# Editing a minibinder against Branchiostoma phospholipase A2

A tryptophan juts from a helix of our target, phospholipase A2 from Branchiostoma, offering its broad indole ring to an 84-residue helical minibinder. Every structure here is a model, and every verdict on binding is a prediction drawn from the modeled interface.

Target sequence: MVQLLPLFCLTTIALCGHVDAMPKAVTQLGVMITKVTGRPPWKYWNYGCWCGKGGQGPAVDDTDSCCRTHDFCYEDLGKPPCKWTFKQYVTSYKYTIDGKTVTCGDQKGTCKRTLCECDKALVNCFTRSPYVEKHDHMDQTICKKGNSTEVMDADLPWSFQ

Starting binder: MPRRRGRRLNAAQMSSIASSLMMLAHYILAGRPLEEAIFLARELLDDIDDAIDATDDPENRAELEDLKRRLERVLRALEEAARQ

Modelled complex:
């Protein structure tokens, strides 16, 4: 039974019913972020160069580095035991949260376990990393300064779009 | 050189869409302003369209087209709520 923020839905029940049209797994990372960091997930939606949509260039701080590592962790999901398909990024996995401790419940070596461990590592990394308000909704043109062909470039964007 | 051959669906596109879905769901459940959820839903639909165009894998395309249809229903509901 998934009980996700029922009090916040009392005034918008019709809209909350539309969340059920989305894949079941869309809430698991957000719940983890909220419970482990105490911040709503959207604080990490457009943060730095790597948190949220896409990613490129150097990470701007430790929090942004967490997101870059998580993106690379998700990239590895394209390998066995996972398939190179979209649905494994939205696969529901078993987990528990006790206080701020996340425990993944699926068998080691499965795709579900691997996905859960990526998400667990992200939220643990967030707790170790300062949140810098000016990096929330920052000007991302600086992220494009990185150039993977330059000799002095220490980081290479993992996105090759 | 065609852009579509160089723009295969990759882990970054897939994870970005999954993260945006998570954000949209939490925006709705938390009762965030409808205009923010509508903006997010519209951006997500654009990203899904880009991903549909980028993939030649039938399973990925079918999954993304189903997701697009579902999110169009969500967007219409958000827009209707905003008019009230």
């Amino acid at each position: 039974m998934v009980q996700l923020l029922p009090l916040f839905c009392l005034t918008t029940i019709a809209l909350c019913g539309h969340v059920d049209a989305m894949p079941k797994a869309v809430t698991q990372l957000g719940v983890m972020i909220t419970k482990v960091t105490g911040r709503p997930p959207w604080k990490y939606w457009n943060y730095g160069c790597w948190c949220g949509k896409g990613g490129q260039g150097p990470a701007v701080d430790d929090t942004d580095s967490c997101c870059r590592t998580h993106d690379f962790c998700y990239e590895d999901l394209g390998k066995p035991p996972c398939k190179w398909t979209f649905k494994q990024y939205v696969t529901s996995y078993k987990y528990t949260i006790d206080g701020k401790t996340v425990t993944c419940g699926d068998q080691k070596g499965t795709c579900k376990r691997t996905l859960c461990e990526c998400d667990k590592a992200l939220v643990n990394c967030f707790t170790r990393s300062p949140y810098v308000e000016k990096h929330d909704h920052m000007d991302q043109t600086i992220c494009k300064k990185g150039n993977s062909t330059e000799v002095m470039d220490a980081d290479l964007p993992w996105s090759f779009q | 050189m065609p852009r579509r051959r160089g723009r295969r669906l990759n882990a970054a596109q897939m994870s970005s869409i999954a993260s945006s879905l998570m954000m949209l769901a939490h925006y709705i459940l938390a009762g965030r302003p409808l205009e923010e959820a509508i903006f997010l839903a519209r951006e997500l639909l654009d990203d899904i369209d880009d991903a549909i165009d980028a993939t030649d894998d039938p399973e990925n395309r079918a999954e993304l087209e189903d997701l697009k249809r579902r999110l169009e229903r969500v967007l219409r509901a958000l827009e209707e709520a905003a008019r009230q």

That tryptophan is target W42. Each step edits the reference, meaning the best design so far, and is judged against it. Edits always refer to binder residues.

## 1. H26F

What happens if H26, in the binder's first helix, becomes phenylalanine?

Prediction: affinity is essentially unchanged. The histidine lies against target T27, G30 and P41, and phenylalanine keeps these neighbors while adding V31. Elsewhere, binder A18 meets target Y89, and binder L29 forms a backbone hydrogen bond with target L10. This largely nonpolar patch seems to accept either ring. The starting design remains the reference.

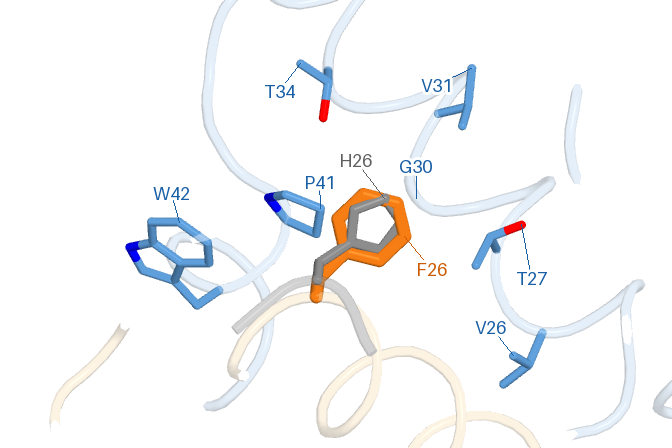
H26F near target T27, G30, V31 and P41, with the old side chain gray, the new one orange and target residues blue. In every panel, a dashed line is a polar contact in that particular model; only those that persist from model to model count as bonds in the text.

## 2. V74L

How does V74L, in the third helix, fare?

Prediction: the calculation has no clear preference. Valine touches target H18 and M22, while the longer leucine keeps only H18. Binder L21 picks up target M22, and binder M22 loses target G30. The contacts appear to be reshuffled without net benefit, and valine stays.

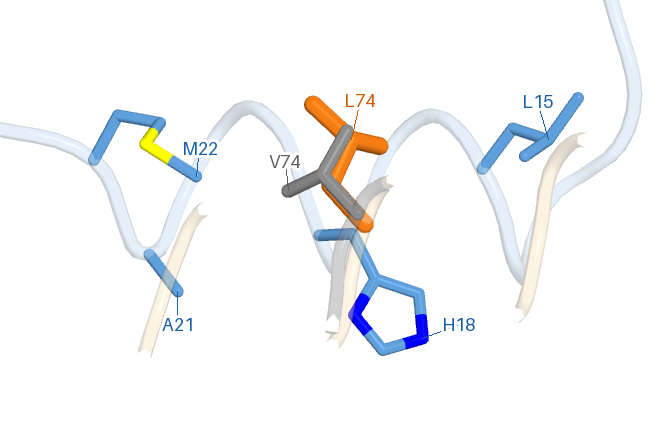
V74L with target L15, H18, A21 and M22.

## 3. L78K

What follows from L78K, one turn further along that helix?

Prediction: affinity decreases sharply. Leucine rests against target L15, a simple hydrophobic pairing. With lysine, the model cannot place the binder reliably, so there are no new contacts to read. A charge may be costly in these nonpolar surroundings. The edit is dropped.

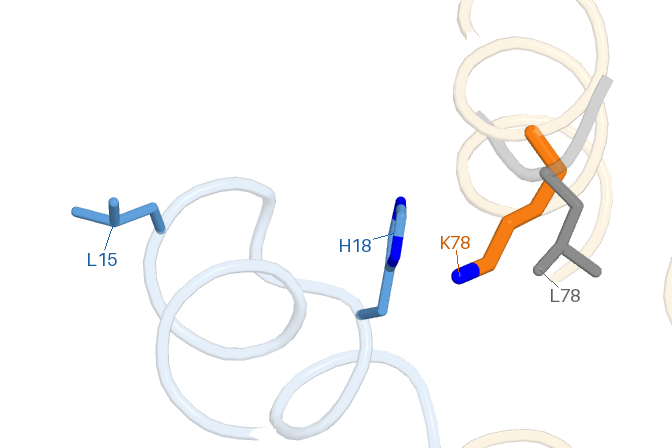
L78K with target L15 and H18.

## 4. A30K

What does A30K do at the end of the first helix?

Prediction: it is strongly disfavored by the calculation. Alanine sets its methyl group against target W42, whereas the lysine variant has no dependable binding geometry. Lysine can pair well with an indole in other settings, but its positive charge may be unwelcome here. Alanine stays.

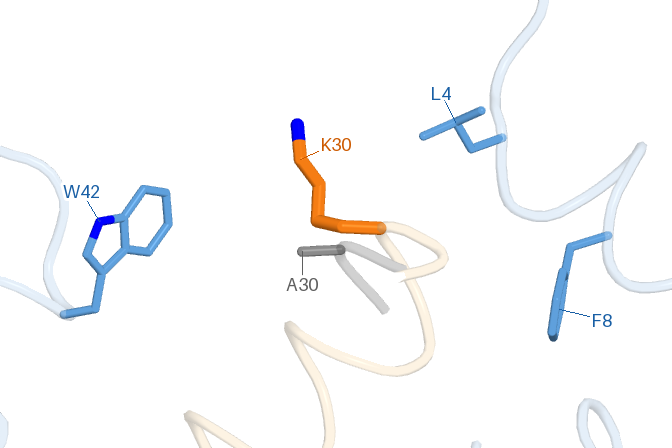
A30K with target L4, F8 and W42.

## 5. L24M

Suppose L24, in the middle of the first helix, becomes methionine?

Prediction: the complex is greatly destabilized. Leucine contacts target M22, and after the edit the binder's placement is uncertain. Both side chains are hydrophobic and similar in size, so the branched, less flexible shape of leucine may matter, although no modeled contact confirms this. L24 is retained.

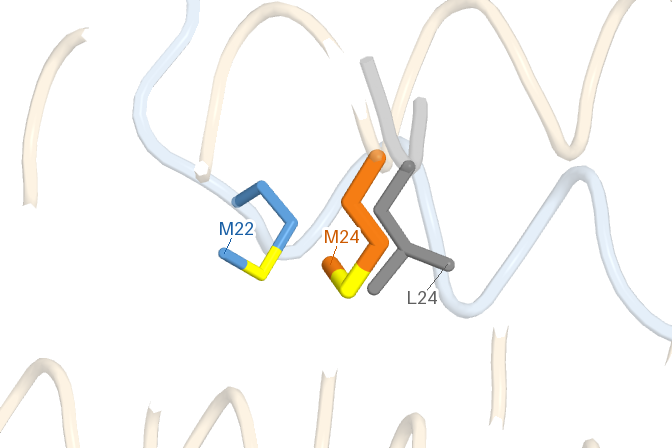
L24M beside target M22.

## 6. Y27R

Which way does Y27R, also in the first helix, move the design?

Prediction: affinity decreases. Tyrosine lies against target W42, one aromatic residue on another. Arginine leaves the model without a trustworthy arrangement of the two chains. Together with A30K, this suggests that added positive charge is a poor fit near this tryptophan. The reference stands.

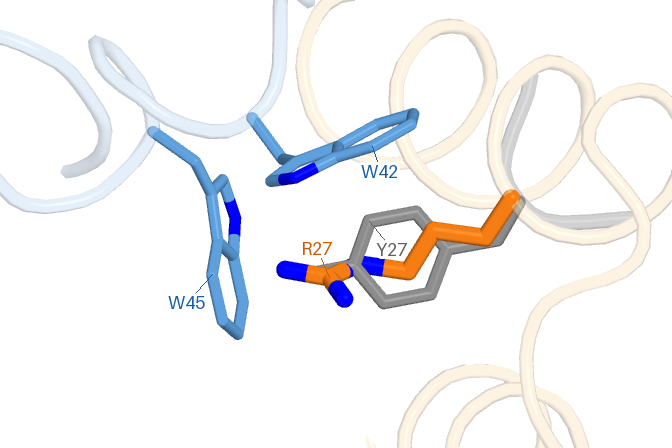
Y27R with target W42 and W45.

## 7. A30E

What if position 30 takes glutamate?

Prediction: the complex is about as stable as before. Glutamate preserves alanine's contact with target W42, while binder A18 gains target Y89 and binder L21 gains target F86. Since a longer side chain fits, the trouble with lysine is more plausibly its charge than its bulk alone. The edit is not carried forward.

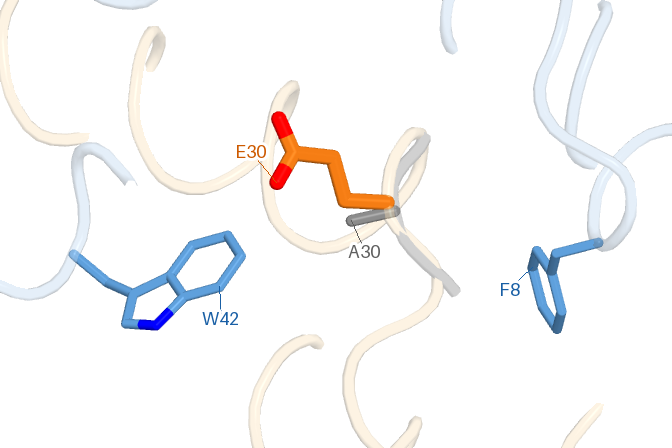
A30E with target F8 and W42.

## 8. G6S/L78R

What comes of pairing G6S, in the opening loop, with L78R in the third helix?

Prediction: the pair is heavily disfavored by the calculation. G6 has no persistent target partner, L78 touches target L15, and the double variant cannot be positioned with confidence. Arginine is the likelier cause, given the result for lysine at 78, but this step does not separate the edits. Neither is kept.

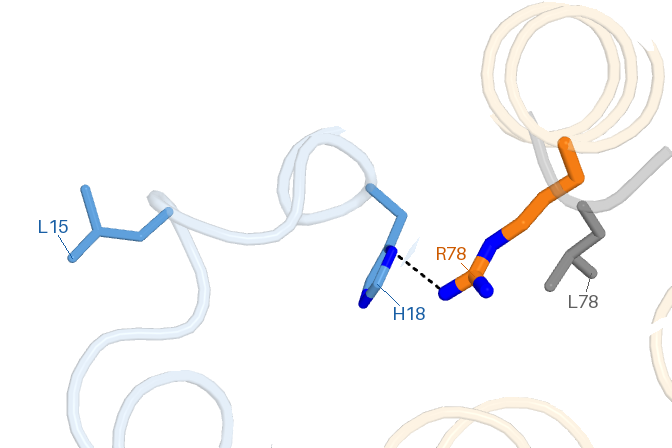
L78R with target L15 and H18.

## 9. S19Q/Y27M

How do S19Q and Y27M, both in the first helix, fare together?

Prediction: affinity increases. Serine only grazes target W45, while the longer glutamine reaches target D71 with a hydrogen bond, an amide being a natural donor to a carboxylate. Methionine at 27 gives up tyrosine's contact with target W42 and finds no regular replacement. Binder A18 also gains target Y89.

The hydrogen bond is an appealing explanation, but neither edit is tested alone. Both enter the new reference.

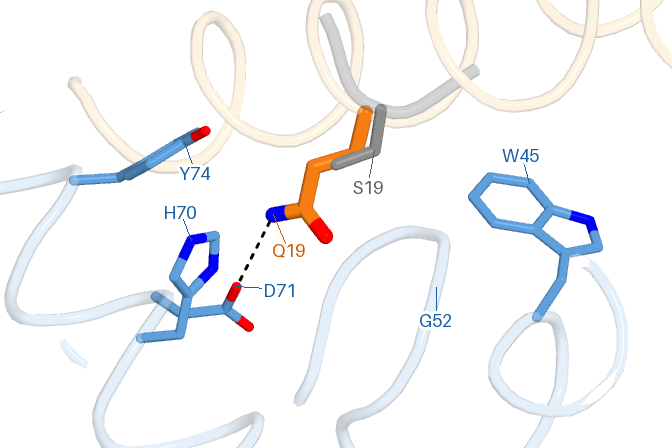
S19Q with target W45, G52, H70, D71 and Y74.

## 10. L29K

What is the effect of L29K, near the end of the first helix?

Prediction: it destabilizes the complex. Leucine contacts target V19, and so does lysine, so the contacts alone do not explain the loss. Lysine's carbon chain can lie along a valine, but it may bring its charged tip into a setting better suited to leucine, which stays.

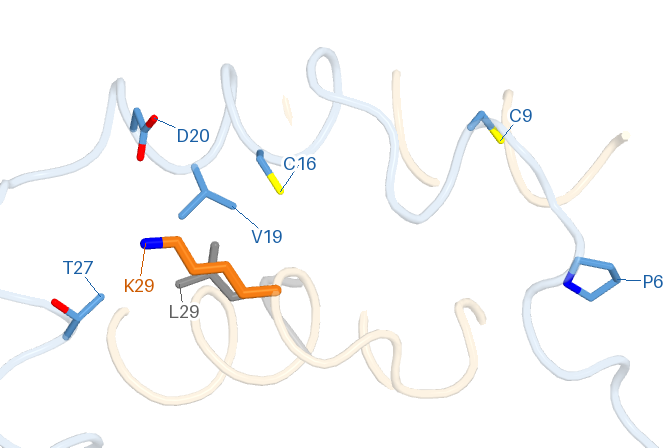
L29K with target C16, V19, D20 and T27.

## 11. R7Q/H26N

What happens with R7Q and H26N, toward opposite ends of the first helix?

Prediction: affinity decreases. Neither residue at position 7 engages the target consistently. In this reference, H26 hydrogen-bonds to the backbone of target T27 and nestles against T27, G30, V31 and P41. Asparagine merely brushes that area, while binder A18 gains target F86.

Since phenylalanine is tolerated at 26, losing a ring's broad surface is a plausible cause, though R7Q may contribute. Both edits are set aside.

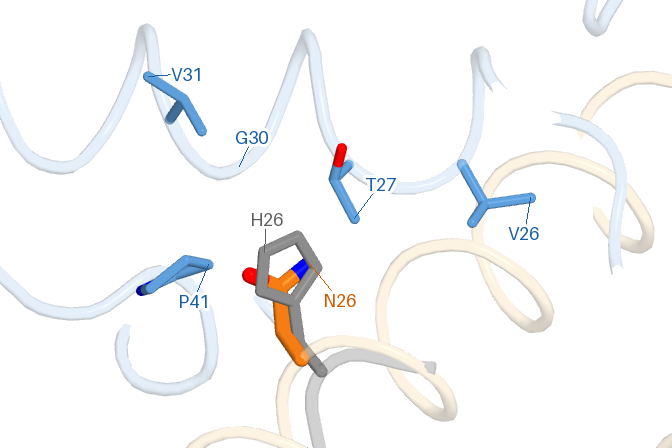
H26N with target V26, T27, G30, V31 and P41.

## 12. M23I

And if M23, midway along the first helix, becomes isoleucine?

Prediction: the edit is favored by the calculation. Both residues contact target P41, W42 and W45. Around them, binder M22 gains target P41 and binder M27 now reaches W42, although Q19 loses its hydrogen bond to target D71.

A compact, branched side chain may sit better among these rings and let its neighbors settle closer. M23I joins the reference.

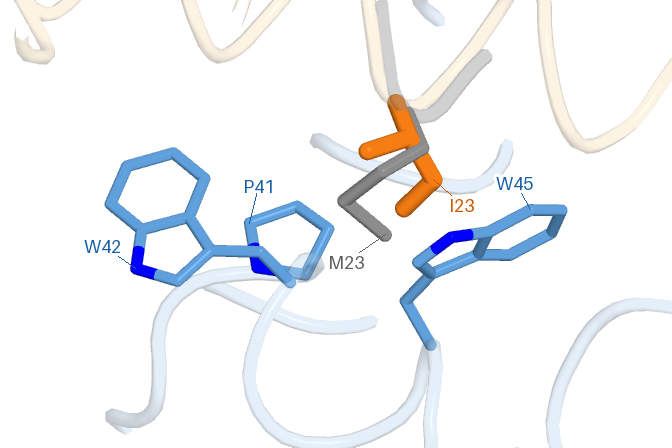
M23I among target P41, W42 and W45.

## 13. A25Y

What does A25Y, two positions along, bring to the design?

Prediction: affinity stays about level. Alanine only skims target V19, M22, V26 and T27, whereas tyrosine presses against them, and binder R70 gains target A21. However, binder H26 loses its packing with target T27, and binder L29 loses V19. The large ring seems to gain surface at its neighbors' expense, and alanine stays.

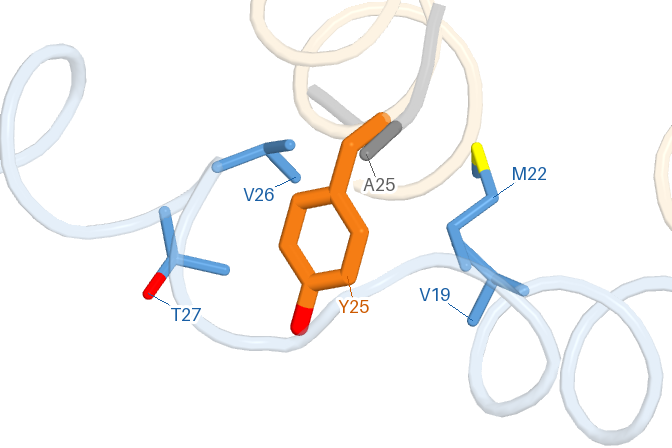
A25Y with target V19, M22, V26 and T27.

## 14. S15L

How does the complex respond to S15L, earlier in the first helix?

Prediction: it is destabilized. Serine fits against target Y74 and Y89. Leucine keeps Y74 but exchanges Y89 for the acidic D71, a poor partner for a hydrocarbon. Binder A18 also loses target Y89, and binder S20 loses target W45. The extra bulk may nudge the helix out of place, so serine is retained.

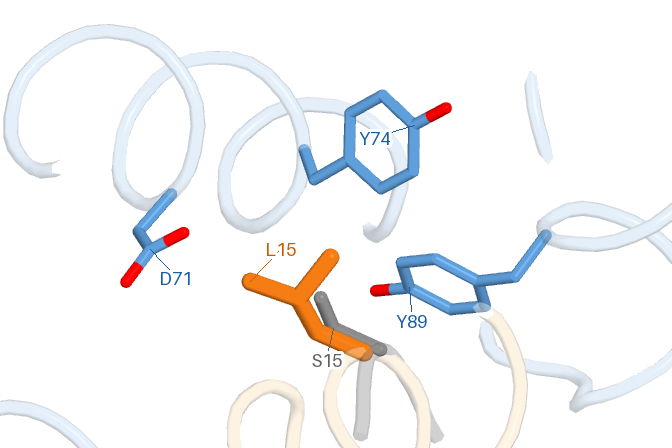
S15L with target D71, Y74 and Y89.

## 15. P2D/A18H

What about P2D, in the opening loop, combined with A18H in the first helix?

Prediction: the combination is disfavored by the calculation. Position 2 makes no lasting target contact in either form. Alanine at 18 touches target Y89; histidine keeps it, adds Y74 and hydrogen-bonds to the Y89 backbone. Binder Q19 gains hydrogen bonds to target D71 and the G52 backbone, and binder N60 to the target W84 backbone, while binder S15 loses Y89.

These mostly richer contacts do not explain the result. Burying a polar ring may carry a cost, but P2D cannot be excluded. Neither edit is adopted.

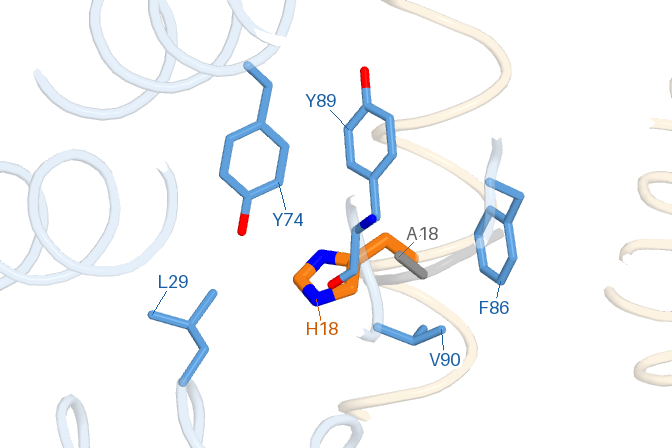
A18H with target L29, Y74, F86, Y89 and V90.

## 16. L9Q

What does L9Q do near the start of the first helix?

Prediction: affinity increases. Neither leucine nor glutamine holds a contact with the target. Elsewhere, binder N10 and N60 gain packing against target W84, and binder E63 hydrogen-bonds to target T85, while binder A11 loses target E75 and binder L78 loses target L15.

The effect appears indirect: glutamine may suit an exposed position better and shift how the helix sits, but the contacts leave the cause open. L9Q enters the reference.

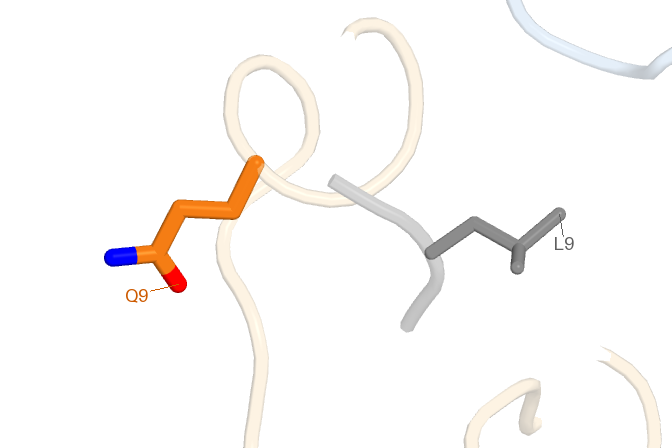
L9Q, with the old binder laid onto the new pose and no target residue close enough to be drawn.

## What the predictions favor

The best design carries L9Q/S19Q/M23I/Y27M. Its modeled interface is confident, and its predicted affinity is far above that of the start.

Final binder: MPRRRGRRQNAAQMSSIAQSLMILAHMILAGRPLEEAIFLARELLDDIDDAIDATDDPENRAELEDLKRRLERVLRALEEAARQ

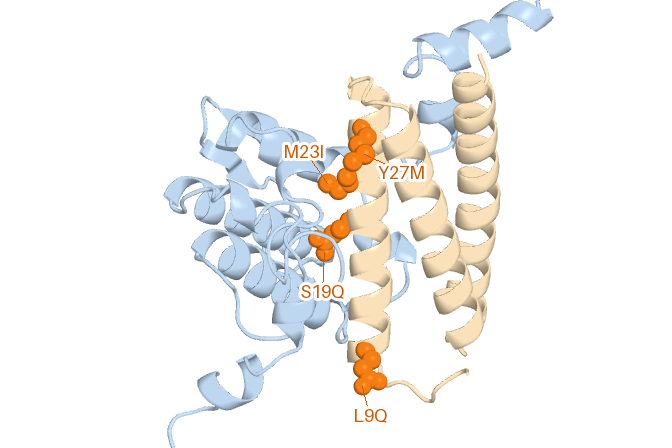
The whole final complex, with the target pale blue, the binder pale orange and the side chains that differ from the start as orange spheres.

The binder's first helix carries much of the interface. Against target P41, W42 and W45, the predictions favor branched, hydrophobic isoleucine at 23, with methionine at 27 and alanine or glutamate at 30. Beside target M22 they favor leucine at 24, and beside V19, leucine at 29. Position 26 accommodates a ring, histidine or phenylalanine, over target T27, G30 and P41.

Near target Y74 and Y89, the favored design keeps small residues at 15 and 18. Glutamine at 19 hydrogen-bonds to target D71 in the final model, though its separate contribution is unknown. Polar glutamine is preferred to leucine at 9, off the contact surface.

Binder M14, I17, L64 and L67 gather around target F86, binder E59 forms a salt bridge with target K83, and binder N60 and E63 hydrogen-bond to the target backbone at F86. These positions are untested, but their modeled roles suggest hydrophobic side chains around the ring and polar ones at its edge.

The predictions argue against positive charge at binder positions 27, 29, 30 and 78, methionine at 24, and leucine at 15. Extra bulk at 25 or 74 brings no predicted gain: this target appears to reward a close fit more than added contact.